The target is a TraR/DksA family transcriptional regulator.

Target sequence: MKPEELQKFRELLLKEKRRIWKSLMRIKKVEQKIGDSWQEPKDLEDWAQVSFDEFFKLQVANHELQIVREIDEALKRIEQGKYGLCERCGNLIERERLKLLPWTRLCSKCARLIGG

Starting minibinder: MSKKKKRKRKILKFYIKATKGNIKLQKDVFSYLGEDEEEPRQFIKDSIKFHKRLLKFFKKALKKI

The two are predicted to dock like this:
Amino acid sequence: MKPEELQKFRELLLKEKRRIWKSLMRIKKVEQKIGDSWQEPKDLEDWAQVSFDEFFKLQVANHELQIVREIDEALKRIEQGKYGLCERCGNLIERERLKLLPWTRLCSKCARLIGG
Amino acid sequence: MSKKKKRKRKILKFYIKATKGNIKLQKDVFSYLGEDEEEPRQFIKDSIKFHKRLLKFFKKALKKI
């Protein structure tokens, strides 16, 4: 991969990372009071309802954090000279796939095989 | 009642495993943050603290059945 293309993908990754953190910071202000007001439910029925709702909100935020981690690991692969290679088959990842999913580790064929 | 309890125990074990995974993810993300990124760092610290409280609660609930 040419140095100009690597720099372009590095900038795209950094832009996406900043965007996700801004989104998480806005959500944090809305959800901050959940942690402060948490109370142990009194019985199993109340427990299941409250814990499920709180847990679901946490999973949505952690999905965004999973993308942040993948971006950081992709930036690391750029530094290591490994960016753009499919980790499963070793082939070059399609440029159009990298433009849409710059943090991907897999070419489209291998991603379909894993379901991912 | 006993069948409902078995299903709830299975859900609790899933929640415990998922909560542990979330804490690990948060620690990984934190390790990439610079010292000058105060708001993201504080976000992760608060999230880890809350997830540790949830983990303790889920483990307590699992023991009670």

None of these binders was made or assayed, so every structure and every effect on binding is a prediction.

The first swap, L25F in the binder's first helix, made predicted binding far weaker. The leucine had nestled against the target's N62, L65, Q66 and R69, whereas the phenylalanine design could not be placed on the target with any confidence. A rigid ring was probably too bulky for a spot that suited a smaller, branched side chain.

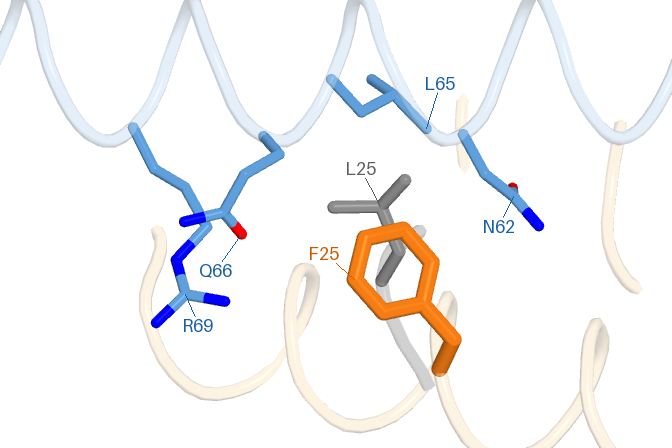
L25F beside target N62, L65, Q66 and R69, with the old side chain in gray, the new one in orange and the target's residues in blue. Each close-up shows one of several predicted models, with close polar atoms joined by dashes; the discussion ignores those that don't recur across predictions.

K8R/E39K/H51Y left predicted binding about where it started. In the first helix, R8 formed a salt bridge with target E45, which the lysine had only grazed. In the second, K39 lay against target M25, while Y51 made little contact. Meanwhile, the hydrogen bonds from binder N22 and Q26 to target Q59 and N62 disappeared. Gains and losses may have cancelled, and the starting design stayed in place.

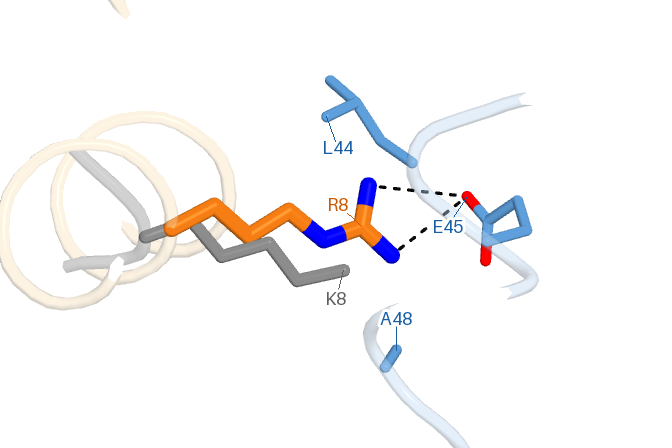
K8R with target L44, E45 and A48.

Y15Q/D28S/E39S was computed to be unfavorable. Binder Y15 had lain against the target's aromatic W47 and F55, and glutamine kept only F55. Serine at 28, short and uncharged, gave up the aspartate's salt bridge to target R69, while position 39 remained marginal. Either the lost ring or the lost charge pair could explain the decline, but this design did not separate them.

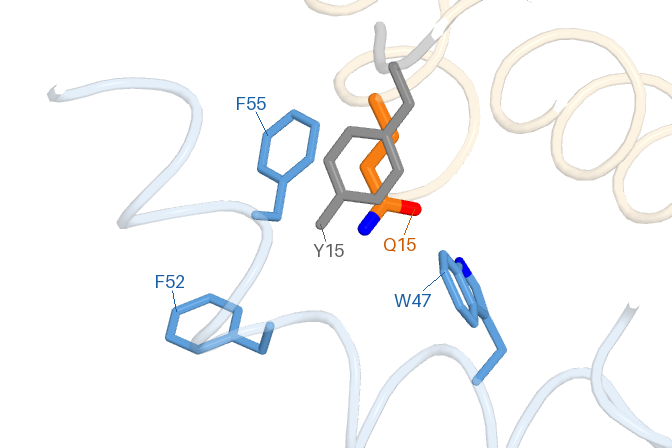
Y15Q with target W47, F52 and F55.

With P40D, in the binder's second helix, predicted binding was much weaker. Proline had rested on target W21, and the aspartate design had no reliable bound arrangement. A short side chain carrying a negative charge was likely a poor neighbor for the tryptophan ring.

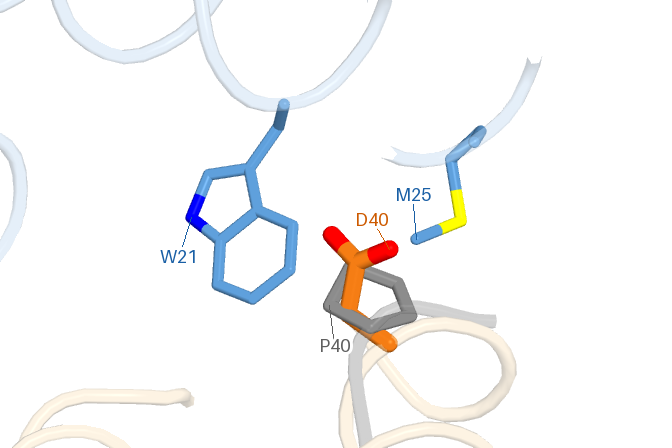
P40D, overlaid on the earlier design's pose, with target W21 and M25.

Predicted binding was weaker for F43I. This second-helix phenylalanine had spread across target W21, L24, M25, K28 and L65, of which isoleucine reached only M25. New contacts from binder S47 and F50 to target E31 did not compensate. Being hydrophobic was apparently not enough here, and the patch seemed to need the reach and flat face of a ring.

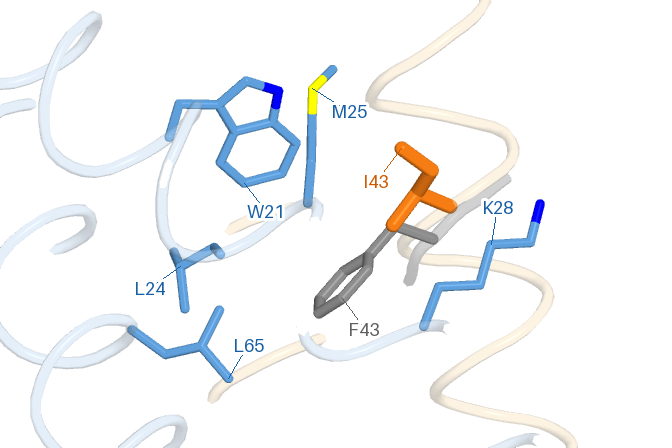
F43I with target W21, L24, M25, K28 and L65.

T19I/Q26Y/I44F came out strongly unfavorable in the calculation, with no dependable model of the complex. Binder T19 had only brushed target F55, but Q26 had hydrogen-bonded to target N62, and I44 had sat against target W21 and L65. Putting rings at these two neighboring sites may have crowded the interface, though no single swap could be blamed.

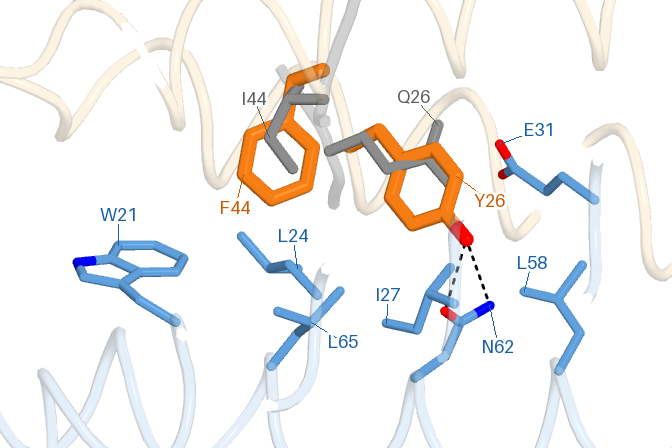
Q26Y and I44F amid target residues including W21, L24, N62 and L65.

P40Q gave stronger predicted binding and became the best design so far. Glutamine kept the proline's contact with target W21 and extended to M25, although binder L12 lost touch with target W47. Since aspartate had fared so badly here, simply removing proline was unlikely to be the explanation. Glutamine is longer and neutral, so it could plausibly lay its methylene groups on the hydrophobic surface without bringing a charge along.

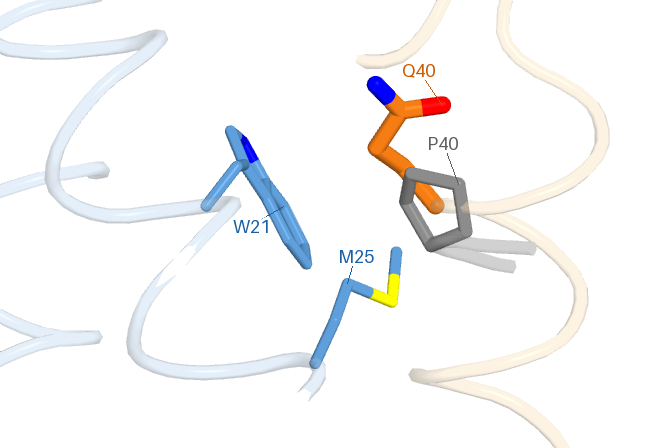
P40Q with target W21 and M25.

L25F was tried again, now alongside Q40, and predicted binding was far weaker than for the best design so far. This time the complex could be modelled. The ring touched target N62, L65 and Q66 but not R69, and binder D28 no longer lay against R69 either. Contacts also shifted farther away, with binder Y15 moving from target W47 to F52. The ring appeared to fit only by unsettling its surroundings, so leucine stayed.

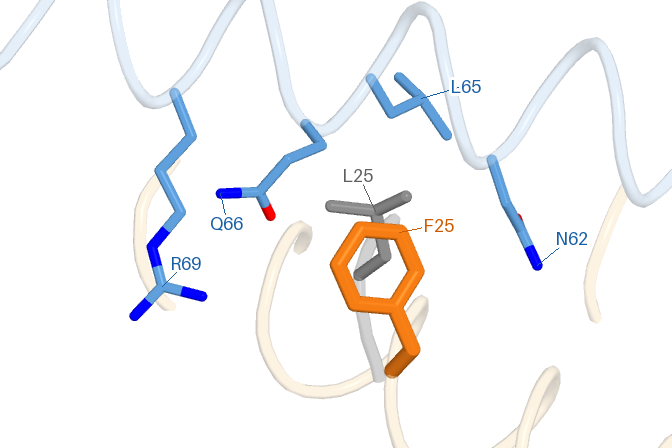
L25F in the Q40 design, with target N62, L65, Q66 and R69.

The computed effect of F43E was severely unfavorable. The phenylalanine had covered target W21, L24, M25 and K28, and with glutamate no trustworthy pose emerged. Although K28 offered a possible charge partner, most of this patch is nonpolar, and covering it with a carboxylate would be costly. Like the isoleucine result, this pointed to the value of the ring.

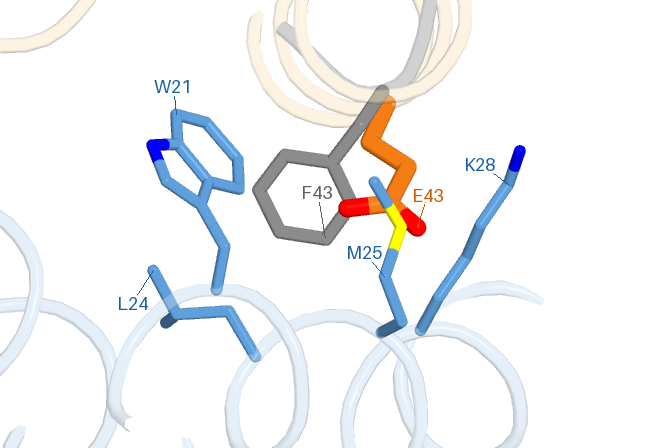
F43E, superimposed on the earlier design's pose, with target W21, L24, M25 and K28.

F50A strengthened predicted binding and was carried forward with Q40. This second-helix phenylalanine had touched target G35 and L58, and alanine kept only L58. Nearby, binder H51 gained contact with target L58 and binder L54 with target S51. In the first helix, Y15 traded target W47 for F52, while K8 and L12 left target L44. Removing the ring may have let the second helix settle more comfortably, a reminder that a side chain can touch the target without helping.

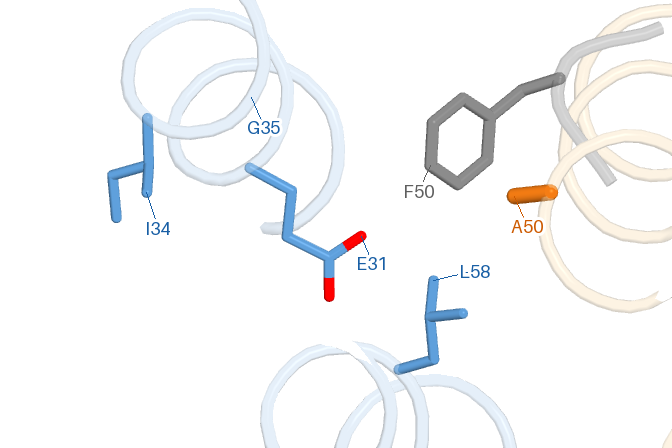
F50A with target E31, I34, G35 and L58.

K64M, near the end of the second helix, made no real difference to predicted binding. Neither lysine nor methionine held a lasting contact with the target, so the more hydrophobic side chain had nothing to cover. Binder A50 and A61 lost their contacts with target L58 and W47, respectively, and the swap was not kept.

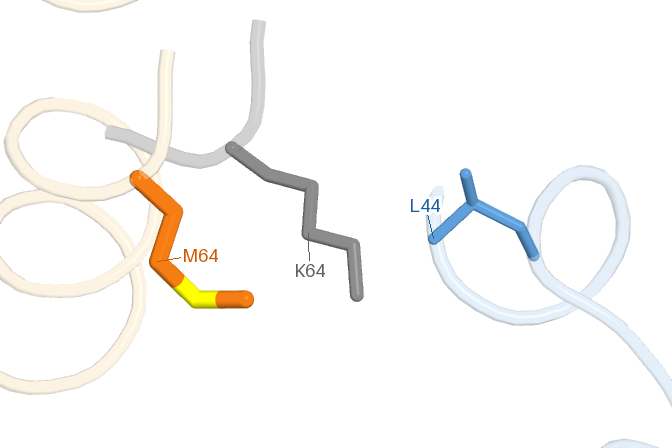
K64M with target L44.

N22D was also computed to be neutral and was set aside. Like asparagine, aspartate at this first-helix position hydrogen-bonded to target Q59 and N62 and lay against N62. The two side chains are nearly the same shape, and both can accept hydrogen bonds from the target's amides, which probably explains why the added charge was tolerated.

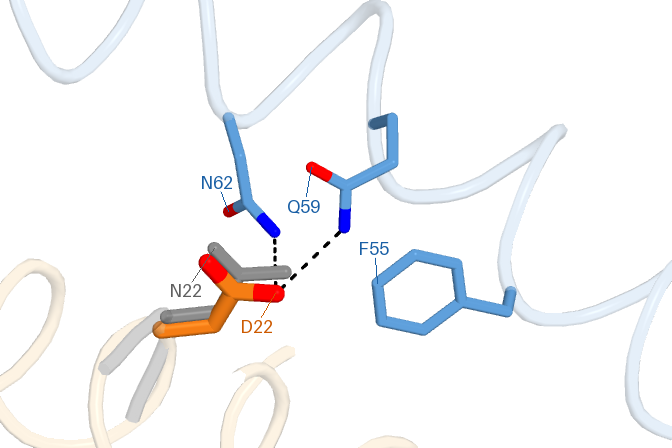
N22D with target F55, Q59 and N62.

Predicted binding hardly moved with I65V, at the binder's C-terminal tip. Isoleucine had no consistent partner and valine only skimmed target L44, while a salt bridge between binder D46 and target K28 was lost. Such a small change at the edge offered little on its own, and the best design so far was unchanged.

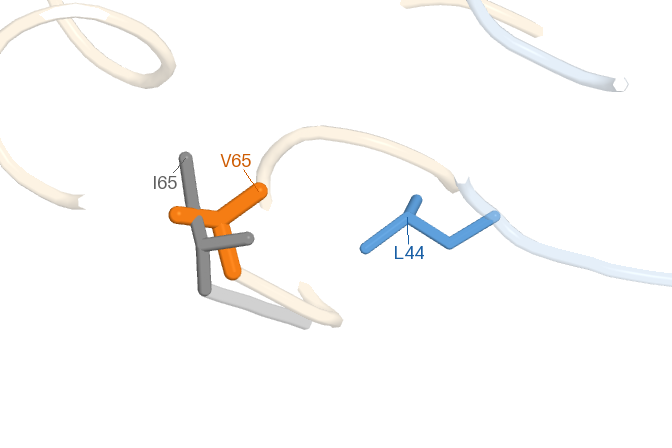
I65V with target L44.

L25R/D28I/E39M weakened predicted binding drastically, leaving no credible placement on the target. Binder L25 had fitted between target N62, L65, Q66 and R69, and D28 had paired with R69, whereas E39 had scarcely met the target. The swaps removed a negative partner for R69 and put a positive charge beside it. Repulsion and lost packing were plausible causes, although the individual effects remained unknown.

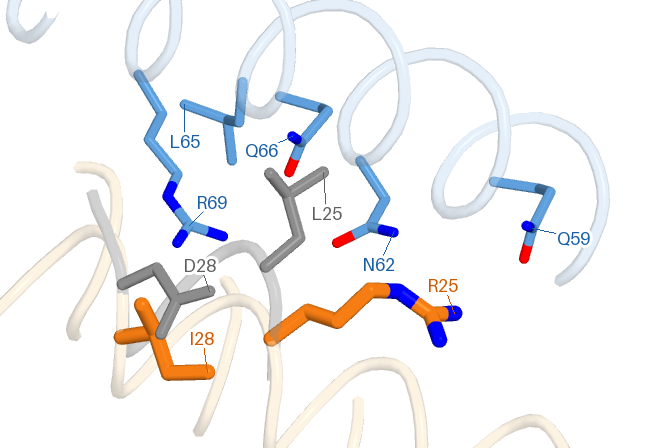
L25R and D28I with target Q59, N62, L65, Q66 and R69.

For Q26M/F43Y/A50I, predicted binding was about level with the best design so far, and the swaps were dropped. Methionine at 26 exchanged the hydrogen bond to target N62 for nonpolar contact with target L65. Tyrosine at 43 retained target W21, L24, K28 and L65, losing M25, and isoleucine at 50 made only glancing contact with target L58. The result was consistent with position 43 accepting another aromatic ring, though opposing effects could have been hidden in the combination.

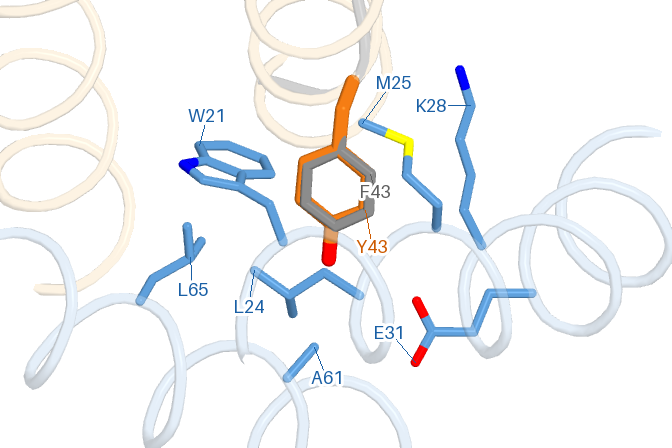
F43Y amid target residues including W21, L24, M25, K28 and L65.

F57N/K64M/I65V was computed to be favorable and became the best design so far. Binder F57, in the second helix, had touched target W38, E40 and W47, while the smaller asparagine touched only W47. Positions 64 and 65, previously without steady partners, now engaged the target: M64 lay against D43, L44 and W47, and V65 against L44. Binder Y15 also gained target F56, and binder V29 gained target W21.

Neither K64M nor I65V had helped alone, so the gain seemed to depend on F57N or on the combination. Perhaps removing the ring let the end of the helix reach the hydrophobic surface around target L44 and W47, but F57N was never tried separately.

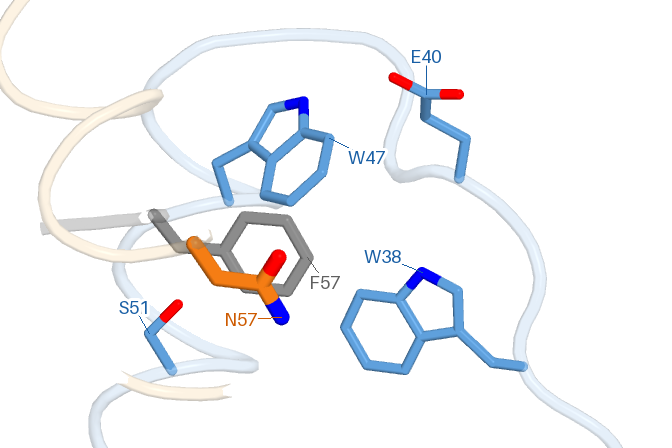
F57N with target W38, E40, W47 and S51.

Q26I produced no clear change in predicted binding and was not adopted. Isoleucine could not make the glutamine's hydrogen bond and only grazed target N62 and L65, while binder F43 gained contact with L65. Together with the earlier methionine design, this suggested that the hydrogen bond from position 26 was dispensable.

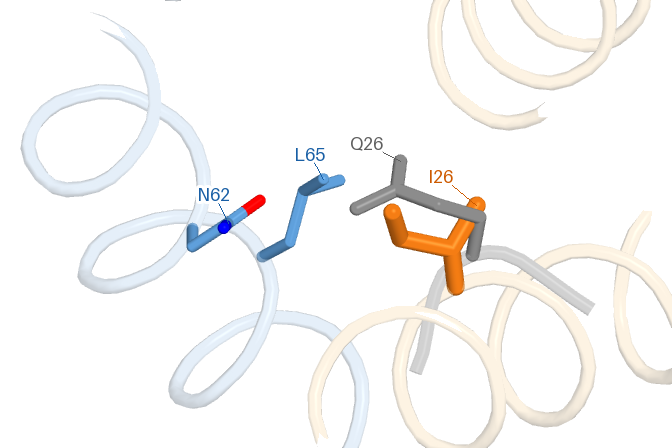
Q26I with target N62 and L65.

K8L likewise left predicted binding essentially unchanged, so lysine remained. It had been only loosely near target E45, whereas leucine rested on target L44. As with the salt bridge from arginine earlier, a new contact from this peripheral position brought no evident benefit.

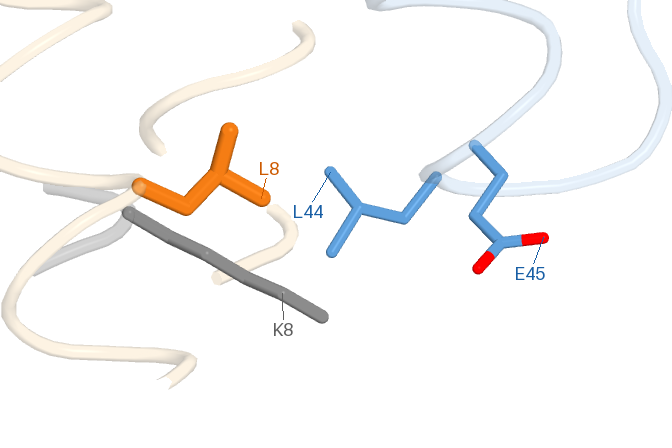
K8L with target L44 and E45.

The best design overall carried P40Q/F50A/F57N/K64M/I65V. Its predicted binding was far stronger than that of the starting design, and its interface was modelled with confidence.

Final sequence: MSKKKKRKRKILKFYIKATKGNIKLQKDVFSYLGEDEEEQRQFIKDSIKAHKRLLKNFKKALKMV

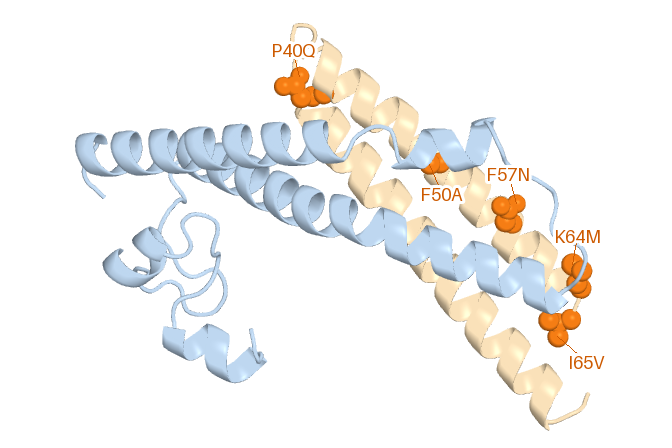
The whole final complex, with the target in pale blue, the binder in pale orange and the side chains that differ from the start as orange spheres.

For this target, the predictions favor a binder that covers the hydrophobic patch around target W21, L24, M25 and L65. That means an aromatic ring at binder position 43 and a neutral glutamine at 40, with V29 and I44 alongside. They also favor leucine at 25, fitted between target N62, L65, Q66 and R69. Binder D28, paired with target R69, and Y15, on target F52, F55 and F56, look worth keeping, although both were changed only in combinations. Position 22 can take asparagine or aspartate to hydrogen-bond with target Q59, while positions 8 and 26 appear forgiving.

Along the rest of the second helix, the predictions favor alanine over phenylalanine at 50, and N57 together with hydrophobic M64 and V65 against the target's L44 and W47. They argue against acidic side chains at 40 or 43, a smaller aliphatic one at 43 and a ring at 25. Less certainly, they also discourage a positive charge next to target R69 and added bulk at 26 and 44 together.